Designing a minibinder for a dynein light intermediate chain

The target is axonemal dynein light intermediate polypeptide 1 from the pupfish Cyprinodon, possibly just one domain of it. The site is a mostly helical surface with a hydrophobic middle and charged edges.

Target sequence: MIPISDSLLKYDNPMSIKNSETKSPKLHKTGTIPQQPSDFKPATPPSKSKPAISEDNEETKEVLEVIFPPREWMDGNLLWVQKVSTAPSTRADVIQLKKQLDTKLQQRQARLTGLCPIRRELYSQCFDELIRLSTITCAEMGLLLLRVRDEIQMTIKTYQKMIESSILYGYRKALQSELEMVDLNKRVEDLEREKQDLLKKMDEQKEENDVWIKSEAHKIEVLESNYQEEIKVLERTIQQLKMQL

Starting binder sequence: DDHDDDRDDDRDDREDLIEFIFEILIGLLGPFDPDDRRRLISIFIIILEAIRKTRGFGPNESAVERMIEILRSLL

Predicted complex (target, then binder):
Amino acid sequence: MIPISDSLLKYDNPMSIKNSETKSPKLHKTGTIPQQPSDFKPATPPSKSKPAISEDNEETKEVLEVIFPPREWMDGNLLWVQKVSTAPSTRADVIQLKKQLDTKLQQRQARLTGLCPIRRELYSQCFDELIRLSTITCAEMGLLLLRVRDEIQMTIKTYQKMIESSILYGYRKALQSELEMVDLNKRVEDLEREKQDLLKKMDEQKEENDVWIKSEAHKIEVLESNYQEEIKVLERTIQQLKMQL
Amino acid sequence: DDHDDDRDDDRDDREDLIEFIFEILIGLLGPFDPDDRRRLISIFIIILEAIRKTRGFGPNESAVERMIEILRSLL
């Protein structure tokens, strides 16, 4: 329920807002509940790092809230709001951020080269913190770096879609090839069966023809033998008739 | 920090921040094809130059100028 994530982006402590209205359609802080500004548990201490920051502090807070919208969640009847920190950076803070990044990369065993989603996530969180620090120093620099982050994320999204499309095309082509192979194998099976059927019919017809040929040859032999016997009988008869006379 | 010159410390802090920004940016661009890296770097330079010519960066002008020089060296 609570959307708290460990992040290199520095946040102020969460503040609670009492939800005293049972069903109000009105905005919470800005126009509807002016009587309870004390319900905000303020992140109180003013930054003392530079006097020039105090002159632009409201503009800087507005820009930071546009870049990094406050996180909100419900815990019981309380609405918790957590905003990003407005504390300016020191050299020690930058060094500490570097150490935190290195420590988290090591703890999560991120790879130093190649595509590693853990490394990319941690570097993106670190870049978000650097956007925050830059915005406090100069709002225009922060907005520029935000634009840079957006361009990087668009390019990553484009790469992911291109990779997905290439994988889908290759998978679809491999599936098509499998279906064509199944069809070809079925046709080979069908043709082999047809071939065997035709060979069987040819052998049967050849056998029938051979039997018929042998039968006709036998009939011819018998006819020739019968004719030769008739000739001999007739010759004898002719000879016998010549003796009378 | 008991040193007497706060202006030098503030300037050094901004330069360290900008250097770390570039380290992280290069790390984020590392998986990209070199042509895409140069394209993205060129886009960043163009945007920086356009802002500098129209609005400027006030007290951060020298730091942004150094950022542009470093980005150009990566092309």

The binder has 75 residues, so any higher residue number belongs to the target. Its first helix lies along the target's Leu130 and Phe127, a loop reaches toward Tyr159, and its second helix runs back past Val148 and Leu144.

All structures and outcomes here come from a prediction model, and real binding may differ. Each variant is built on and compared with the best design so far, called the parent sequence.

Q: What happens on changing aspartate 12 to lysine and arginine 39 to histidine? The old residues only graze the target's Arg91 and Thr155, respectively.

A: The pair is predicted to impair binding, and the parent sequence stays. The model cannot place this variant reliably, leaving no contacts to say which replacement matters.

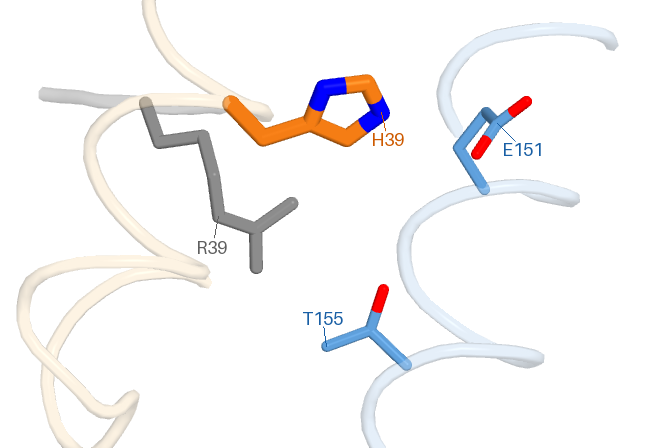
Arginine 39 to histidine near the target's Glu151 and Thr155, with the old side chain gray, the new one orange and target residues blue. In every panel, a dashed line is a polar contact in that particular model; the text goes by what most predictions agree on, which may be fewer bonds.

Q: What about aspartate 13 to asparagine? Asp13 rests against the target's Arg91 and hydrogen bonds to its backbone.

A: Predicted binding is about the same, so the replacement is not kept. Asn13 instead hydrogen bonds to Ser89 and touches Thr90, while the binder's Phe20 loses Val94. One polar arrangement seems to substitute for another.

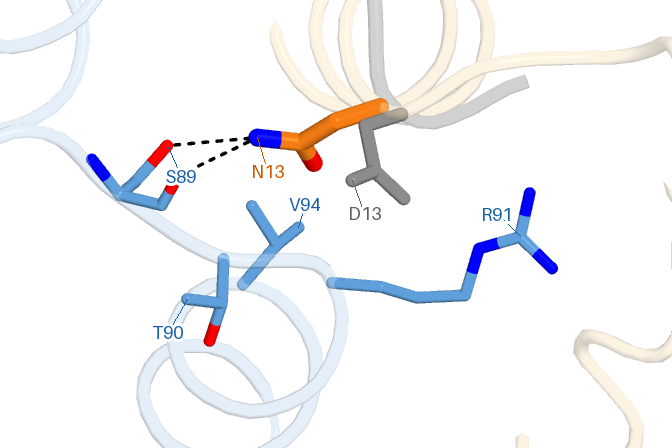
Aspartate 13 to asparagine, with the target's Ser89, Thr90 and Arg91.

Q: How does the binder respond to arginine 14 to asparagine, isoleucine 18 to leucine and aspartate 35 to glutamate? Arg14 brushes the target's Thr137, and the others make no lasting contact.

A: This variant is a better predicted binder and becomes the parent sequence. Asn14 still only brushes Thr137, Leu18 just reaches Met141, and Glu35 stays clear. Elsewhere, the binder's Asp36 stops packing against Tyr159, and Ile51 against Leu144. These contacts do not explain the gain.

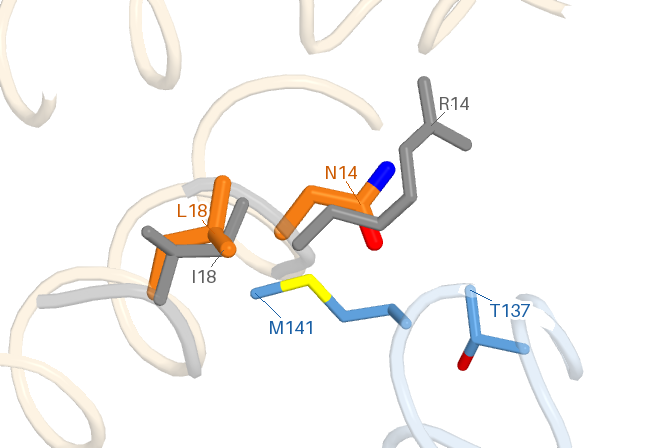
Arginine 14 to asparagine and isoleucine 18 to leucine, near the target's Thr137 and Met141.

Q: What follows from aspartate 12 to leucine, aspartate 16 to asparagine and isoleucine 24 to alanine? Both aspartates now form salt bridges with the target's Arg91, and Ile24 nestles among Tyr123, Cys126, Phe127 and Leu130.

A: The combination is predicted to destabilize the complex severely and is dropped. No dependable binding arrangement emerges. Removing charges and shrinking a central hydrophobic side chain could each contribute.

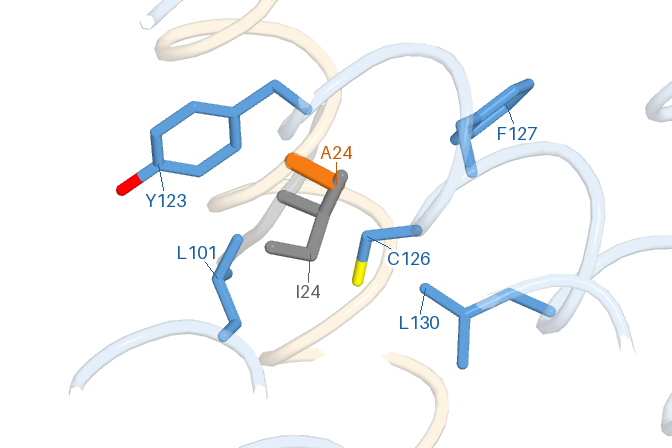
Isoleucine 24 to alanine, among the target's Tyr123, Cys126, Phe127 and Leu130.

Q: And isoleucine 24 to serine, leucine 25 to tyrosine and leucine 29 to aspartate? Ile24 fills the same pocket, Leu25 touches the target's Phe127, and Leu29 touches Ile152.

A: This variant is predicted to bind far worse and is discarded, with its position on the target uncertain. Serine and aspartate probably suit this oily surface poorly, since burying polar groups without partners is costly, but no replacement is isolated.

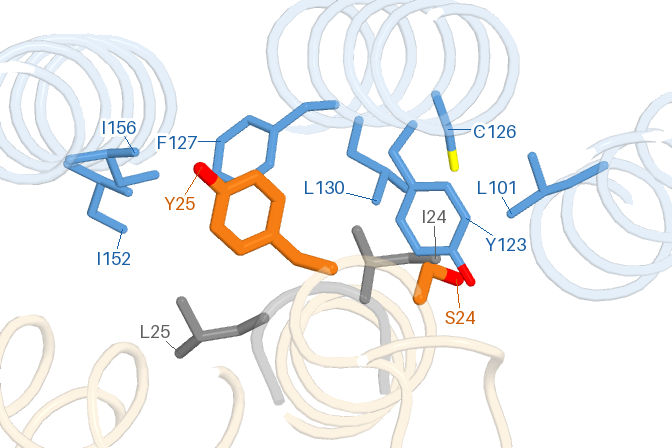
Isoleucine 24 to serine and leucine 25 to tyrosine, with the target's Tyr123, Phe127, Leu130 and Ile152.

Q: What does leucine 40 to isoleucine do? Leu40, in the second helix, lies against the target's Glu151 and Ile152.

A: It is predicted to improve binding and is carried forward. Ile40 keeps the same partners, and the binder's Leu17 gains contact with Val94. Isoleucine branches closer to the backbone, which may seat the helices more snugly.

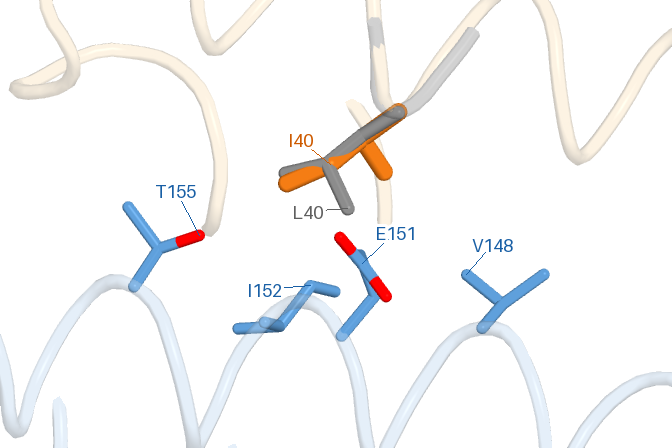
Leucine 40 to isoleucine, beside the target's Glu151 and Ile152.

Q: What about proline 31 to glutamine? This loop proline leans on the target's Leu115.

A: Predicted binding hardly changes, and the parent sequence stays. Gln31 hydrogen bonds to the backbone of Cys116. The binder's Leu28 and Ile43 pick up Arg120 and Arg147, while Ile21 and Leu29 lose Leu145 and Ile152. Gains and losses appear to cancel.

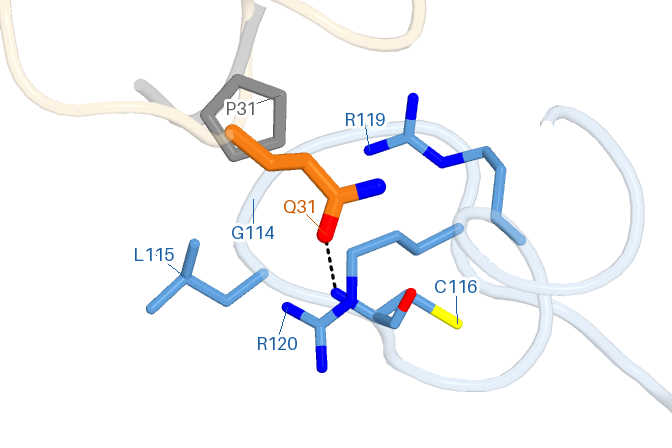
Proline 31 to glutamine, near the target's Leu115 and Cys116.

Q: What comes of phenylalanine 44 to tyrosine with threonine 54 to leucine? Phe44 covers the target's Leu145 and Val148, while Thr54 has no consistent partner.

A: Together they are predicted to stabilize the complex, and both join the parent sequence. Tyr44 covers the same residues and Leu54 stays off the target, so the contacts offer no explanation. Leucine favors helices more than threonine does, but either replacement could be responsible.

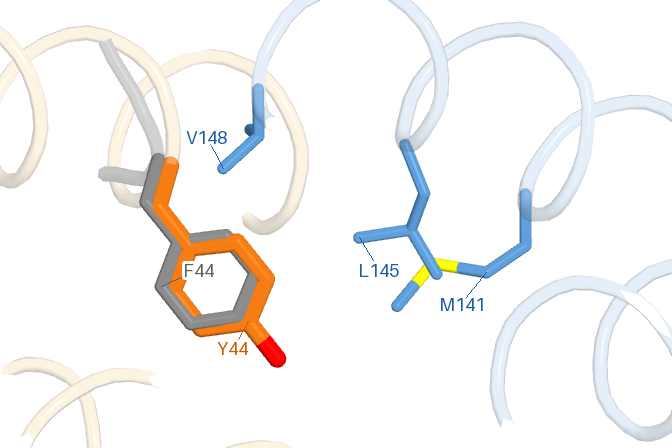
Phenylalanine 44 to tyrosine, with the target's Met141, Leu145 and Val148.

Q: How do leucine 17 to phenylalanine, isoleucine 24 to valine and aspartate 33 to serine fare? Leu17 touches the target's Val94 and Leu133, Ile24 occupies its pocket, and Asp33's backbone hydrogen bonds to Tyr159.

A: The result is a much poorer predicted binder and is not kept. Phe17 adds Leu130, Ser33 adds hydrogen bonding to Tyr159, and Val24 no longer reaches Cys126. The binder's Asp13 gains a salt bridge to Arg91, while Arg55 loses its bridge to Glu140. An underfilled pocket would fit the other variants at position 24, though crowding by Phe17 is also possible.

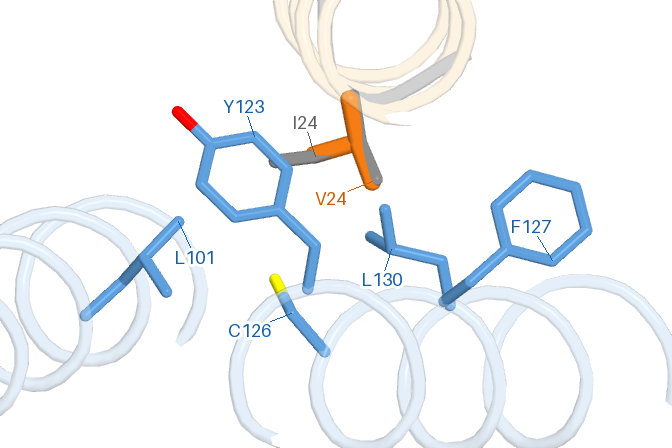
Isoleucine 24 to valine, among the target's Tyr123, Cys126, Phe127 and Leu130.

Q: What does aspartate 12 to lysine do alone? Asp12 forms a salt bridge with the target's Arg91.

A: The variant is predicted to bind about as well, and the parent sequence stays. Lys12 puts a positive charge near the arginine, yet is tolerated, perhaps because a flexible side chain at the edge can turn toward water.

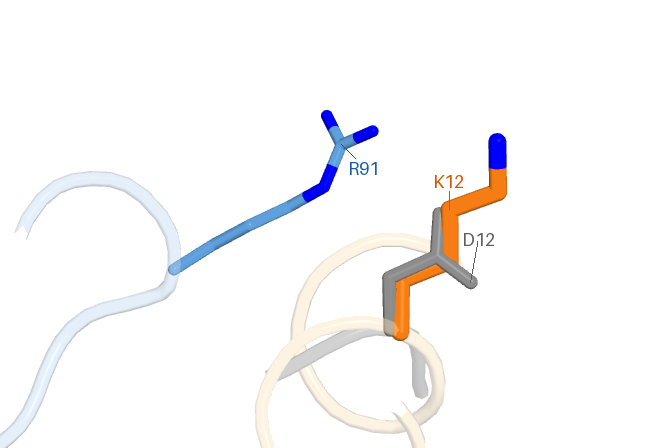
Aspartate 12 to lysine, next to the target's Arg91.

Q: And arginine 39 to histidine alone? Arg39 now makes a salt bridge with the target's Glu151 and a hydrogen bond with Thr155.

A: This is predicted to impair binding greatly and is dropped. His39 retains only hydrogen bonding to Glu151. Shorter and mostly uncharged, histidine apparently cannot link both partners. It may also account for the first variant's result, although Arg39 was less engaged there.

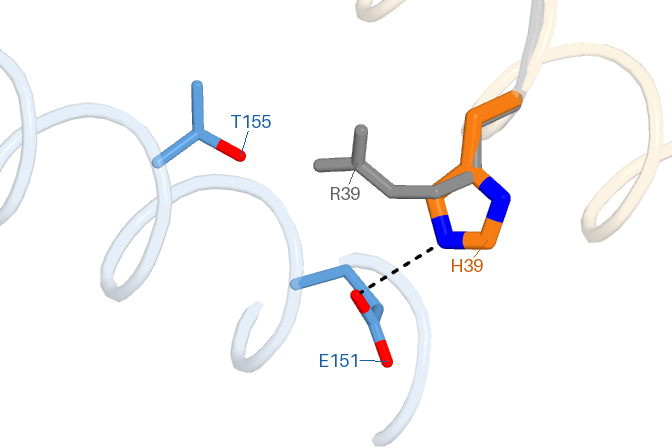
Arginine 39 to histidine, facing the target's Glu151 and Thr155.

Q: What if aspartate 16 to glutamate and proline 31 to glutamine accompany arginine 39 to histidine? Asp16 pairs with the target's Arg91, Pro31 touches Leu115, and Arg39 links Glu151 and Thr155.

A: Again the variant is predicted to bind much worse and is set aside. Glu16 bridges to both Arg91 and Lys98 and touches Val94, Gln31 meets Arg120, and His39 bonds only to Glu151. The added contacts seem unable to compensate for losing Arg39.

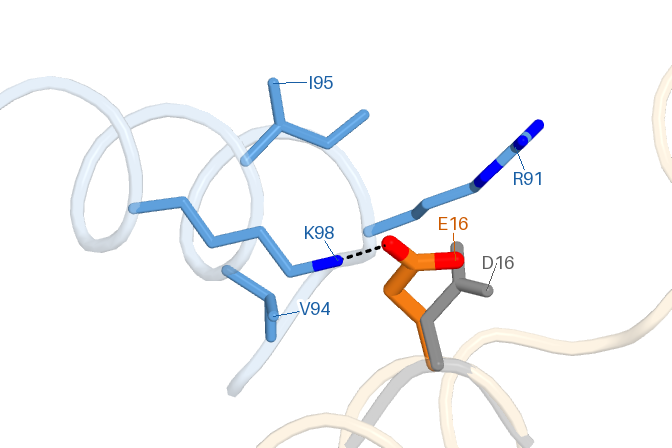
Aspartate 16 to glutamate, with the target's Arg91, Val94 and Lys98.

Q: What happens with isoleucine 40 to leucine and isoleucine 70 to arginine? Ile40 contacts the target's Glu151 and Ile152, while Ile70, in the third helix, makes no regular contact.

A: The pair is predicted to destabilize the complex badly and is not adopted. Without a trustworthy model of the complex, the two effects cannot be separated.

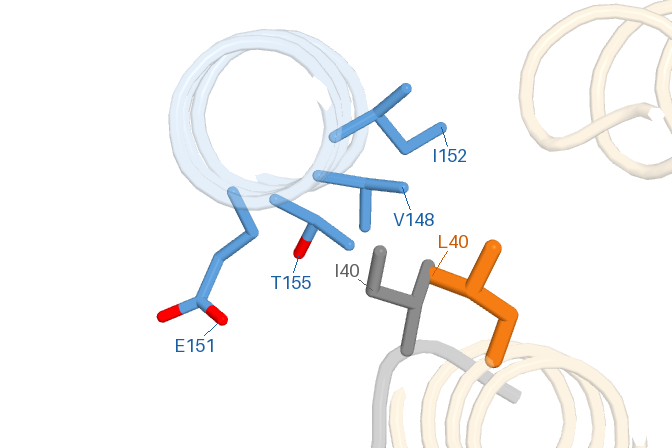
Isoleucine 40 to leucine, near the target's Val148, Glu151 and Ile152.

Q: What about isoleucine 40 to leucine by itself, at that same contact with Glu151 and Ile152?

A: It is a far poorer predicted binder, so Ile40 stays. Placement is again unreliable, showing that Arg70 is not needed for the drop. Earlier parent sequences accommodated Leu40, so the preference for isoleucine may have sharpened with Tyr44 and Leu54 present.

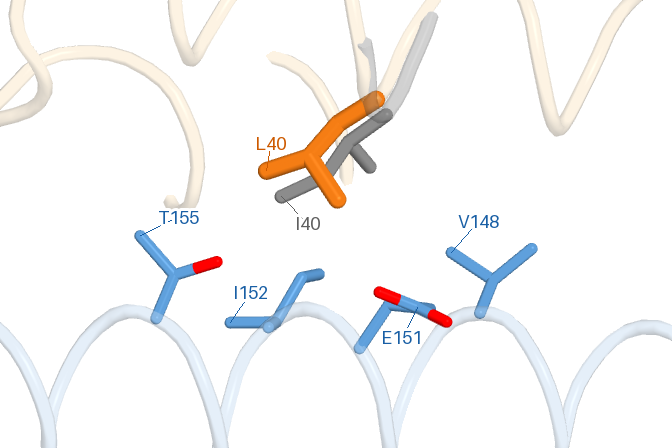
Isoleucine 40 to leucine, with the target's Glu151, Ile152 and Thr155.

Q: What does leucine 17 to methionine do? Leu17 sits against the target's Val94 and Leu133.

A: Predicted binding is essentially unchanged, and the replacement is not kept. Met17 holds Leu133 and trades Val94 for Ser134, while the binder's Leu54 reaches Glu140. A flexible hydrophobic side chain of similar size appears to serve equally well.

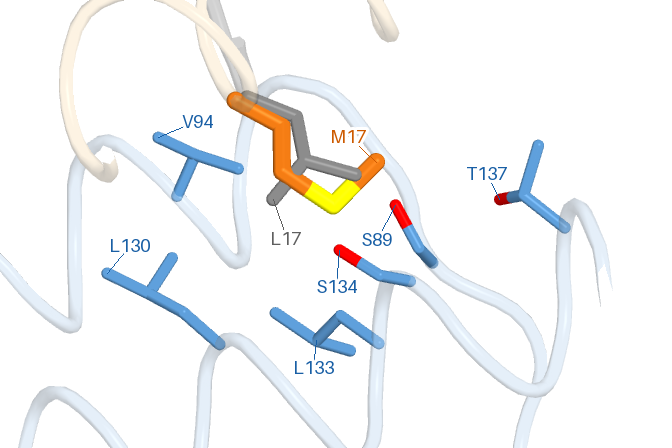
Leucine 17 to methionine, near the target's Val94, Leu133 and Ser134.

The best design carries Asn14, Leu18, Glu35, Ile40, Tyr44 and Leu54. It is predicted to bind far better than the start, with a confidently modelled interface.

Final binder sequence: DDHDDDRDDDRDDNEDLLEFIFEILIGLLGPFDPEDRRRIISIYIIILEAIRKLRGFGPNESAVERMIEILRSLL

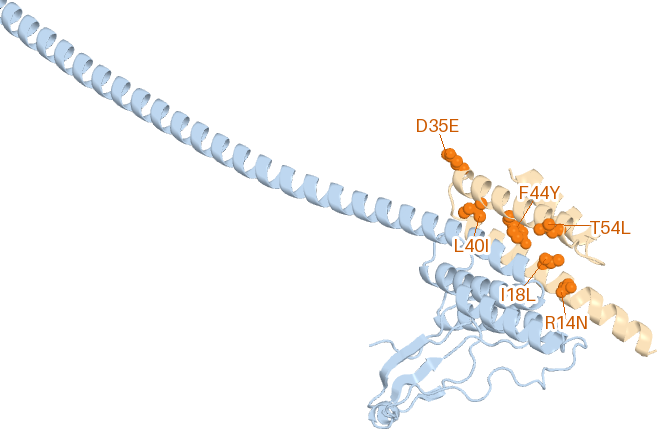
The final complex, with the target pale blue, the binder pale orange and side chains that differ from the start as orange spheres.

For this target, the predictions favor a continuous hydrophobic face. The binder's Leu17, Phe20, Ile21, Ile24 and Leu28 cover the patch around the target's Phe127 and Leu130, and Phe32 meets Ile152, Ile156 and Tyr159. On the second helix, Tyr44, Ile47 and Ile51 cover the area around Leu144 and Leu145. The clearest preferences are isoleucine at 40, against Glu151 and Ile152, and arginine at 39, linking Glu151 and Thr155. At the edges, Asp16 pairs with Arg91 and Arg55 with Glu140, while positions 12, 13 and 31 each tolerate an alternative and 17 accepts methionine.

The predictions argue against histidine at 39 and leucine at 40. They also suggest avoiding smaller side chains at 24 and polar ones on the hydrophobic face, although those appear only alongside other replacements.